Side-chain swaps in a nanobody against HypC

The target was the bacterial hydrogenase maturation factor HypC.

Target sequence: MCLGIPGRIVKIDDFENEVATVDVCGIRRQINITCIVDPDHPVAACVGDWVLVHVGFAMSRIDEAQAQKTLKILTELGEAQAEMKTIFESTGQALA

Starting nanobody, numbered sequentially along the chain: QVQLVESGGGLVQPGGSLRLSCVASGFTSPNIPILSYGWFRQAPGKEREGLSRILLFGGEKTSYSDSVKGRFTISRDNAKNTVYLQMNSLKPEDTAVYYCARREILGGYITSTLYWGQGTQVTVSS

Structure prediction before any mutation:
Amino acid sequence: MCLGIPGRIVKIDDFENEVATVDVCGIRRQINITCIVDPDHPVAACVGDWVLVHVGFAMSRIDEAQAQKTLKILTELGEAQAEMKTIFESTGQALA
Amino acid sequence: QVQLVESGGGLVQPGGSLRLSCVASGFTSPNIPILSYGWFRQAPGKEREGLSRILLFGGEKTSYSDSVKGRFTISRDNAKNTVYLQMNSLKPEDTAVYYCARREILGGYITSTLYWGQGTQVTVSS
């Protein structure tokens, strides 16, 4: 089971390669958004989306209520920082 | 380097069908995951339009633009490194050069590489 951490897409960094900046609890990182782009939801439409981030990818879009619930649960378990570190470390920083 | 070659285009009457094929060739390591295949088209004087996609990362999922939903079907044969676009109920508006595209992961999952085919002409005309 893949456990993602919610974040919000704040800008597109590379339209062709589908790379965006996500904000996860105030920490901004570049991720790939290919999994949430499709013909009816192009790259530009992804700004403002809430997404589950795992292994440097936006794995799925989620609504804000679901995002906030998930973030609250992760914070209450004392694991949010460890999950964010693991997720961002697994994405690498080649694009930064 | 992967190369993509489309085939199956041609002249067809309105209401007809065509099946496009896109064969991927060139050695890619078995360990480099394919993110997606897609079909696009470009009519003269128009911008390139995305039509359909198979997302392979995170489970196989297909999607379609509203302009082709219900008429076009994307599929693949992994053993043949081939992606297909079955086009039914063709209209003169579908006249365009059709391109397949393949996106592969590059460098730590953040960056990807997009490969394009050369294109195949589809003309829908009475």

All structures and effects on binding came from computational prediction rather than measurement.

1. The Leu35Val/Leu55Tyr variant was predicted to leave the nanobody less able to bind HypC. In the starting design, Leu35 of CDR1 rested against target Thr34 and Phe57, and Leu55 of CDR2 against target Cys35. The variant could not be placed reliably. Shortening one leucine and enlarging the other may have spoiled a close hydrophobic fit, but their effects were not separated. The start remained the incumbent.

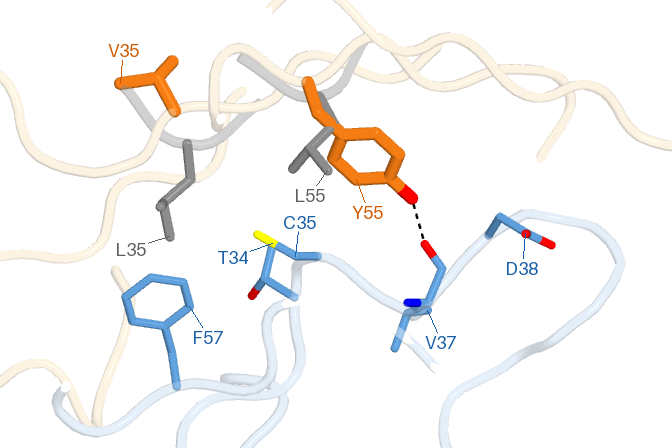
Leu35Val/Leu55Tyr near target Thr34, Cys35 and Phe57, with old side chains gray, new ones orange and target residues blue. The close-ups each come from a single predicted structure, whose polar contacts are dashed; the text counts only contacts that most of the models share.

2. Computed affinity after Tyr109Leu/Thr111Ser stood about level with that of the incumbent. Both original CDR3 residues were peripheral, Tyr109 grazing target Asn32 and Phe57, and Thr111 grazing target Asn17. The new side chains' positions were uncertain, though there had perhaps been little to lose. The pair was not kept.

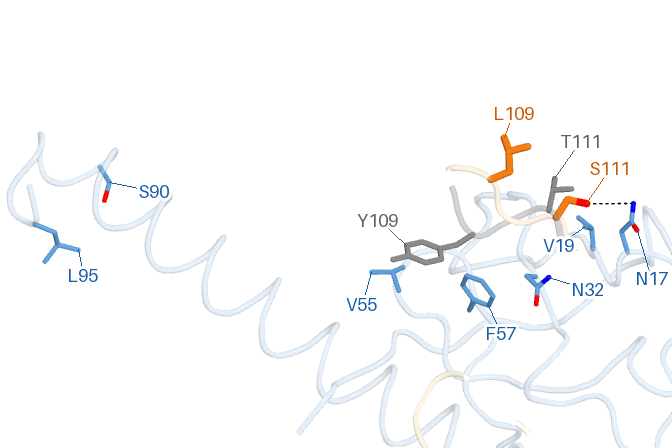
Tyr109Leu/Thr111Ser with target residues including Asn17, Asn32 and Phe57.

3. With Ile110Tyr, the incumbent was expected to be roughly matched as a binder. Ile110 in CDR3 lay against target Val19 and hydrogen-bonded through its backbone to target Asn32. Tyrosine preserved both interactions, reached target Gln30 and Ile31, and hydrogen-bonded to Gln30. This broader contact with the target's strands brought no evident benefit, and isoleucine stayed.

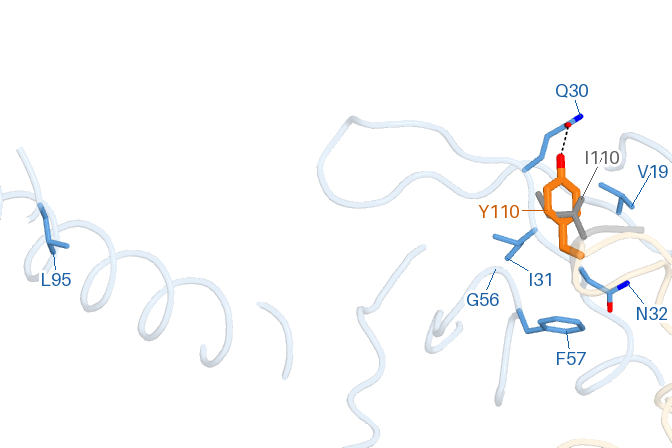
Ile110Tyr beside target Val19, Gln30, Ile31 and Asn32.

4. Predicted binding with Arg53Ile/Gly108Asn went down, and the pair was dropped. Arg53 in CDR2 had donated hydrogen bonds to the backbone of target Thr34 and Val37, whereas Gly108 in CDR3 only brushed target Ser90. An isoleucine side chain cannot make such bonds, a plausible cause, although the swaps came together and gave no dependable model of the complex.

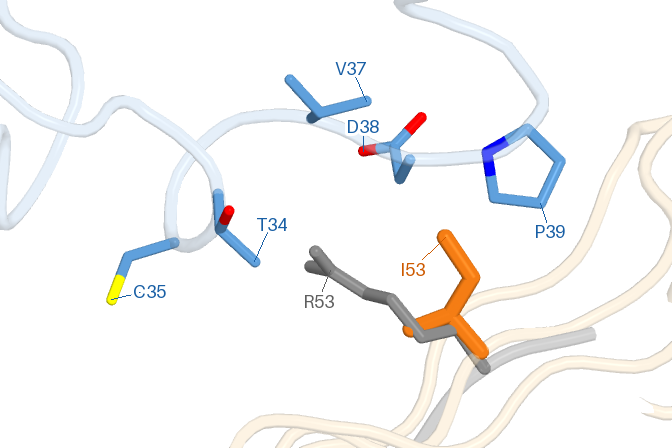
Arg53Ile beside target Thr34, Cys35, Val37 and Asp38.

5. The Lys61Arg variant was predicted to bind better and became the incumbent. Lys61 in CDR2 had no lasting contact with HypC. Arginine formed a salt bridge with target Asp38 and a hydrogen bond to the backbone of target Cys35, which binder Arg53 now bonded as well. Since the charge was unchanged, the gain probably reflected the reach and broader hydrogen-bonding capacity of the guanidinium group.

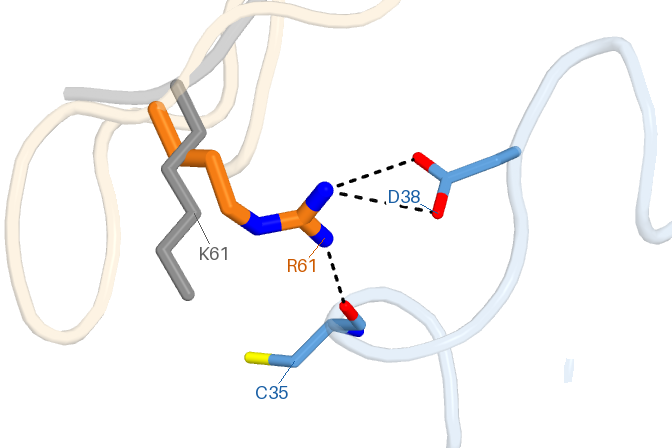
Lys61Arg with target Cys35 and Asp38.

6. Modelled affinity after Arg53Leu stood far below that of the incumbent. Arg53 had engaged the target loop through the backbone of Thr34, Cys35 and Val37 and through a salt bridge with Asp38. Leucine's placement was unresolved, but its side chain offered neither charge nor hydrogen-bond donors, which likely explained the loss. Arginine was retained.

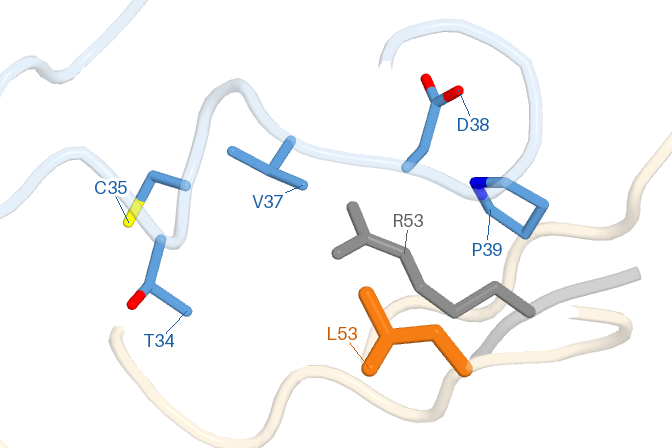
Arg53Leu near target Thr34, Cys35, Val37 and Asp38.

7. With Pro33Ile, the incumbent was expected to be outperformed by a wide margin, and the swap was carried forward. Neither residue at this CDR1 position touched HypC consistently, and binder Leu35 lost its contact with target Phe57, so the contacts did not explain the gain. Removing proline's backbone constraint may have let the loop settle more favorably.

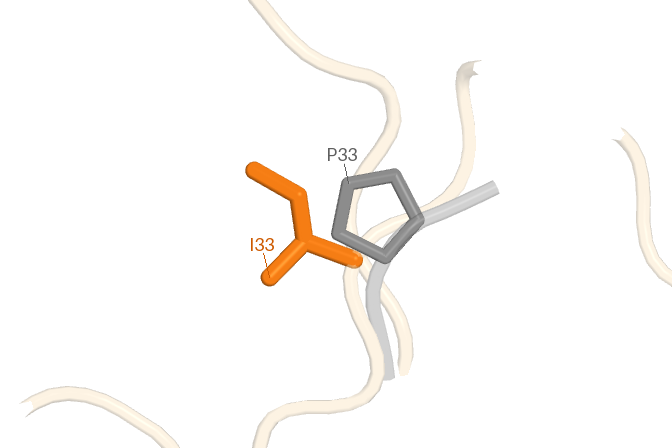
Pro33Ile, with no target residue near enough to be drawn.

8. Computed binding with Ile110Gln fell. In this comparison, the CDR3 isoleucine nestled against target Gln30, Ile31 and Gly56. Glutamine kept the backbone bond to target Asn32 and added a hydrogen bond to the backbone of Gln30, but its packing narrowed to Gln30 alone. Binder Thr111 also gained contact with target Val19. These additions apparently did not repay the lost nonpolar contact, and the swap was set aside.

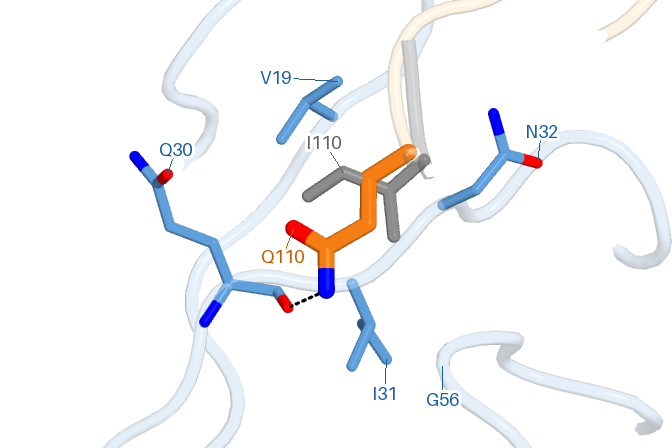
Ile110Gln among target Gln30, Ile31, Asn32 and Gly56.

9. The Thr111Val variant was predicted to leave the nanobody about as able to bind as before. Threonine and the similarly shaped valine both leaned on target Asn17, suggesting that threonine's hydroxyl contributed little at this CDR3 position. The incumbent was unchanged.

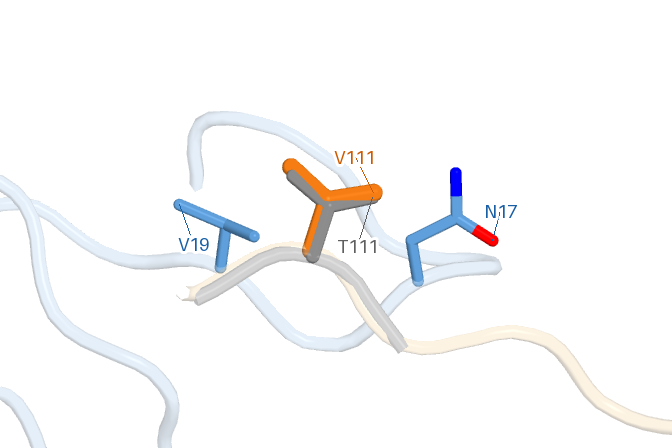
Thr111Val with target Asn17 and Val19.

10. Predicted affinity after Thr111Ser stood above that of the incumbent, and serine was adopted. Where threonine had simply rested against target Asn17, serine hydrogen-bonded to it. Losing the methyl group may have freed the hydroxyl to turn toward the amide. The same swap had shown no benefit in variant 2, where Tyr109Leu or the earlier background could have masked it.

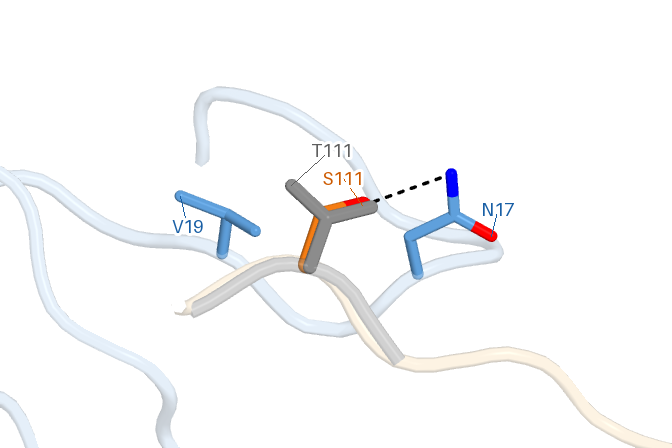
Thr111Ser with target Asn17 and Val19.

11. With Ile110Val, the incumbent was expected to be approximately equalled. Valine retained contact with target Val19 and Ile31 and the backbone bond to target Asn32, giving up only target Gln30. A smaller hydrophobic side chain therefore seemed sufficient on these strands, but it offered no advantage and was not kept.

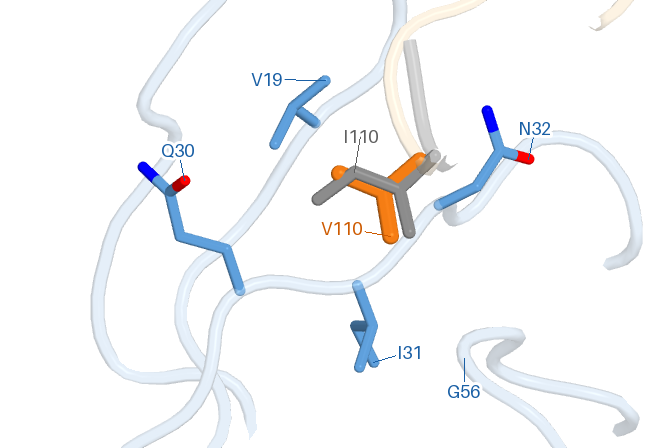
Ile110Val beside target Val19, Gln30, Ile31 and Asn32.

12. Modelled binding with Arg53Ser dropped sharply. Arginine's bonds to the backbone of target Thr34, Cys35 and Val37 disappeared along with its salt bridge, and serine scarcely reached target Asp38 and Pro39. Polarity alone appeared inadequate in a side chain so short and uncharged. The incumbent stood.

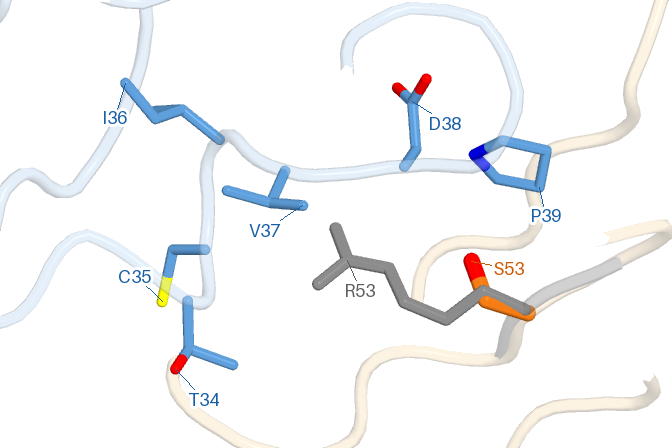
Arg53Ser alongside the target stretch from Thr34 to Pro39.

13. The Arg53His variant was predicted to bind less well and was not retained. Histidine lay against target Asp38 but reproduced neither arginine's salt bridge nor its hydrogen bonds to the loop backbone. Shorter and mostly neutral at physiological pH, it was probably ill suited to reaching those carbonyl oxygens.

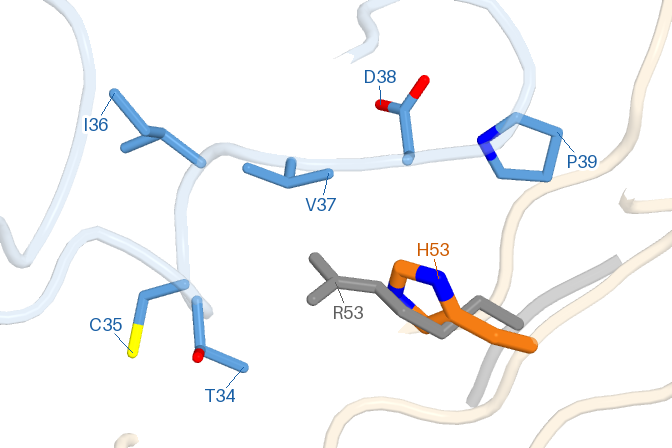
Arg53His alongside the target stretch from Thr34 to Pro39.

14. Computed affinity after Arg53Lys/Gly107Arg stood above that of the incumbent, and both swaps were carried forward. Lysine kept the hydrogen bonds to the backbone of target Thr34 and Val37 and gained contact with Pro39, while giving up the Cys35 bond and the Asp38 salt bridge. Position 107 in CDR3 made no persistent target contact as glycine or arginine. Neither swap could be credited alone, but a salt bridge from position 53 appeared dispensable.

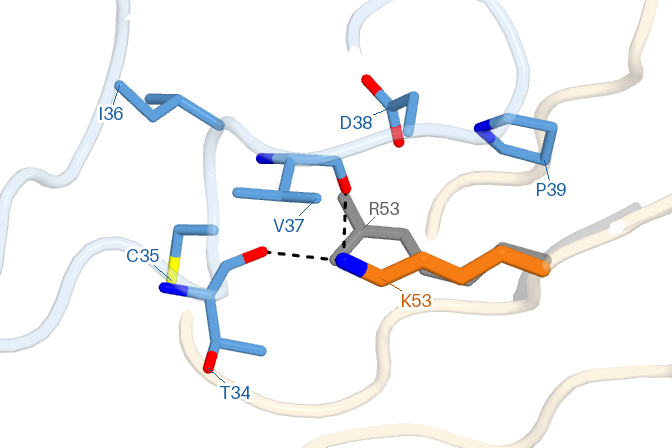
Arg53Lys with target residues including Thr34, Val37 and Pro39.

15. Against Lys53Leu, the incumbent was expected to remain much the better binder, so lysine stayed. Leucine touched target Asp38 in place of Pro39 and lost the bonds to the backbone of target Thr34 and Val37. A backbone hydrogen bond gained between binder framework Asp66 and target Asp40 evidently did not compensate. As in variant 6, a hydrocarbon seemed a poor partner for this polar site.

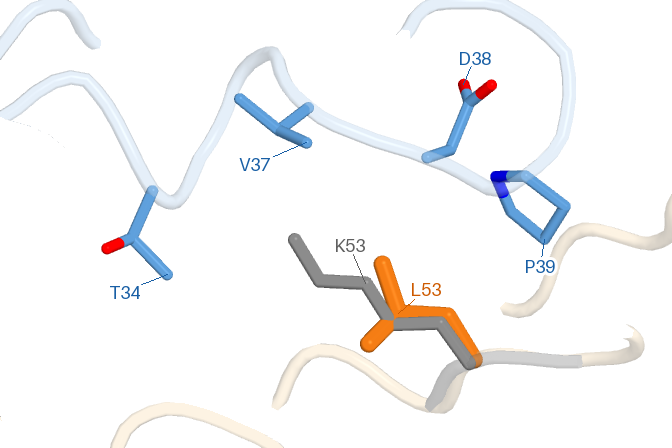
Lys53Leu near target Thr34, Val37, Asp38 and Pro39.

16. Predicted binding with Lys53Tyr went down, and the swap was discarded. Tyrosine spread over target Val37, Asp38 and Pro39 without replacing lysine's hydrogen bonds. Elsewhere, binder Ile33 and Ile34 met target Phe57, and Ile34 also met target Cys35. Binder Leu35 left target Thr34 and Phe57, and the binder's own Phe57 left target Met59. The ring seemed to rearrange nearby packing without recovering what those bonds had supplied.

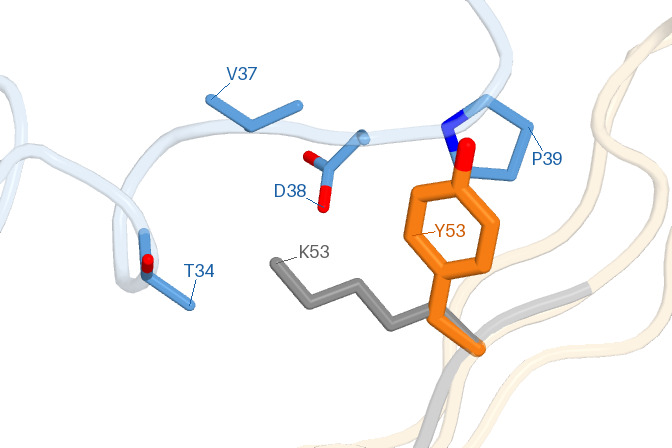
Lys53Tyr near target Thr34, Val37, Asp38 and Pro39.

The best design overall was variant 14, carrying Pro33Ile/Arg53Lys/Lys61Arg/Gly107Arg/Thr111Ser. It was predicted to bind far better than the start, and its interface was modelled with confidence.

Final sequence: QVQLVESGGGLVQPGGSLRLSCVASGFTSPNIIILSYGWFRQAPGKEREGLSKILLFGGERTSYSDSVKGRFTISRDNAKNTVYLQMNSLKPEDTAVYYCARREILRGYISSTLYWGQGTQVTVSS

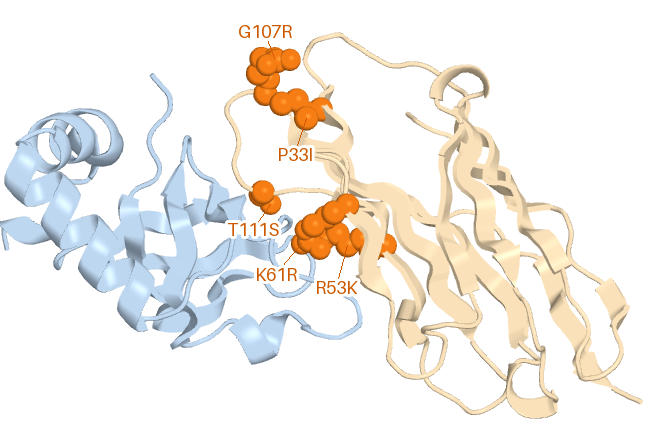
The final complex, with HypC pale blue, the nanobody pale orange and side chains that differ from the start as orange spheres.

The predictions favored long, positively charged hydrogen-bond donors facing the target loop from Thr34 to Asp40: lysine or arginine at binder position 53, and arginine at 61. Framework Ser63 and Lys69 supported them at target Asp38 and Asp40, while CDR3 Arg103 paired with target Glu18, although these residues were never varied. Hydrophobic contact came from binder Leu35, Leu55, Phe57 and Ile105, which together covered target Thr34, Cys35, Phe57 and Met59.

In CDR3, the models favored a hydrophobic or aromatic residue at 110, its backbone bonded to target Asn32, and serine at 111 to engage target Asn17. In CDR1 they strongly preferred isoleucine to proline at 33, for reasons the contacts left open. They argued against glutamine at 110, against the combined Leu35Val/Leu55Tyr swap and, above all, against any side chain at 53 unable to hydrogen-bond to the target loop's backbone.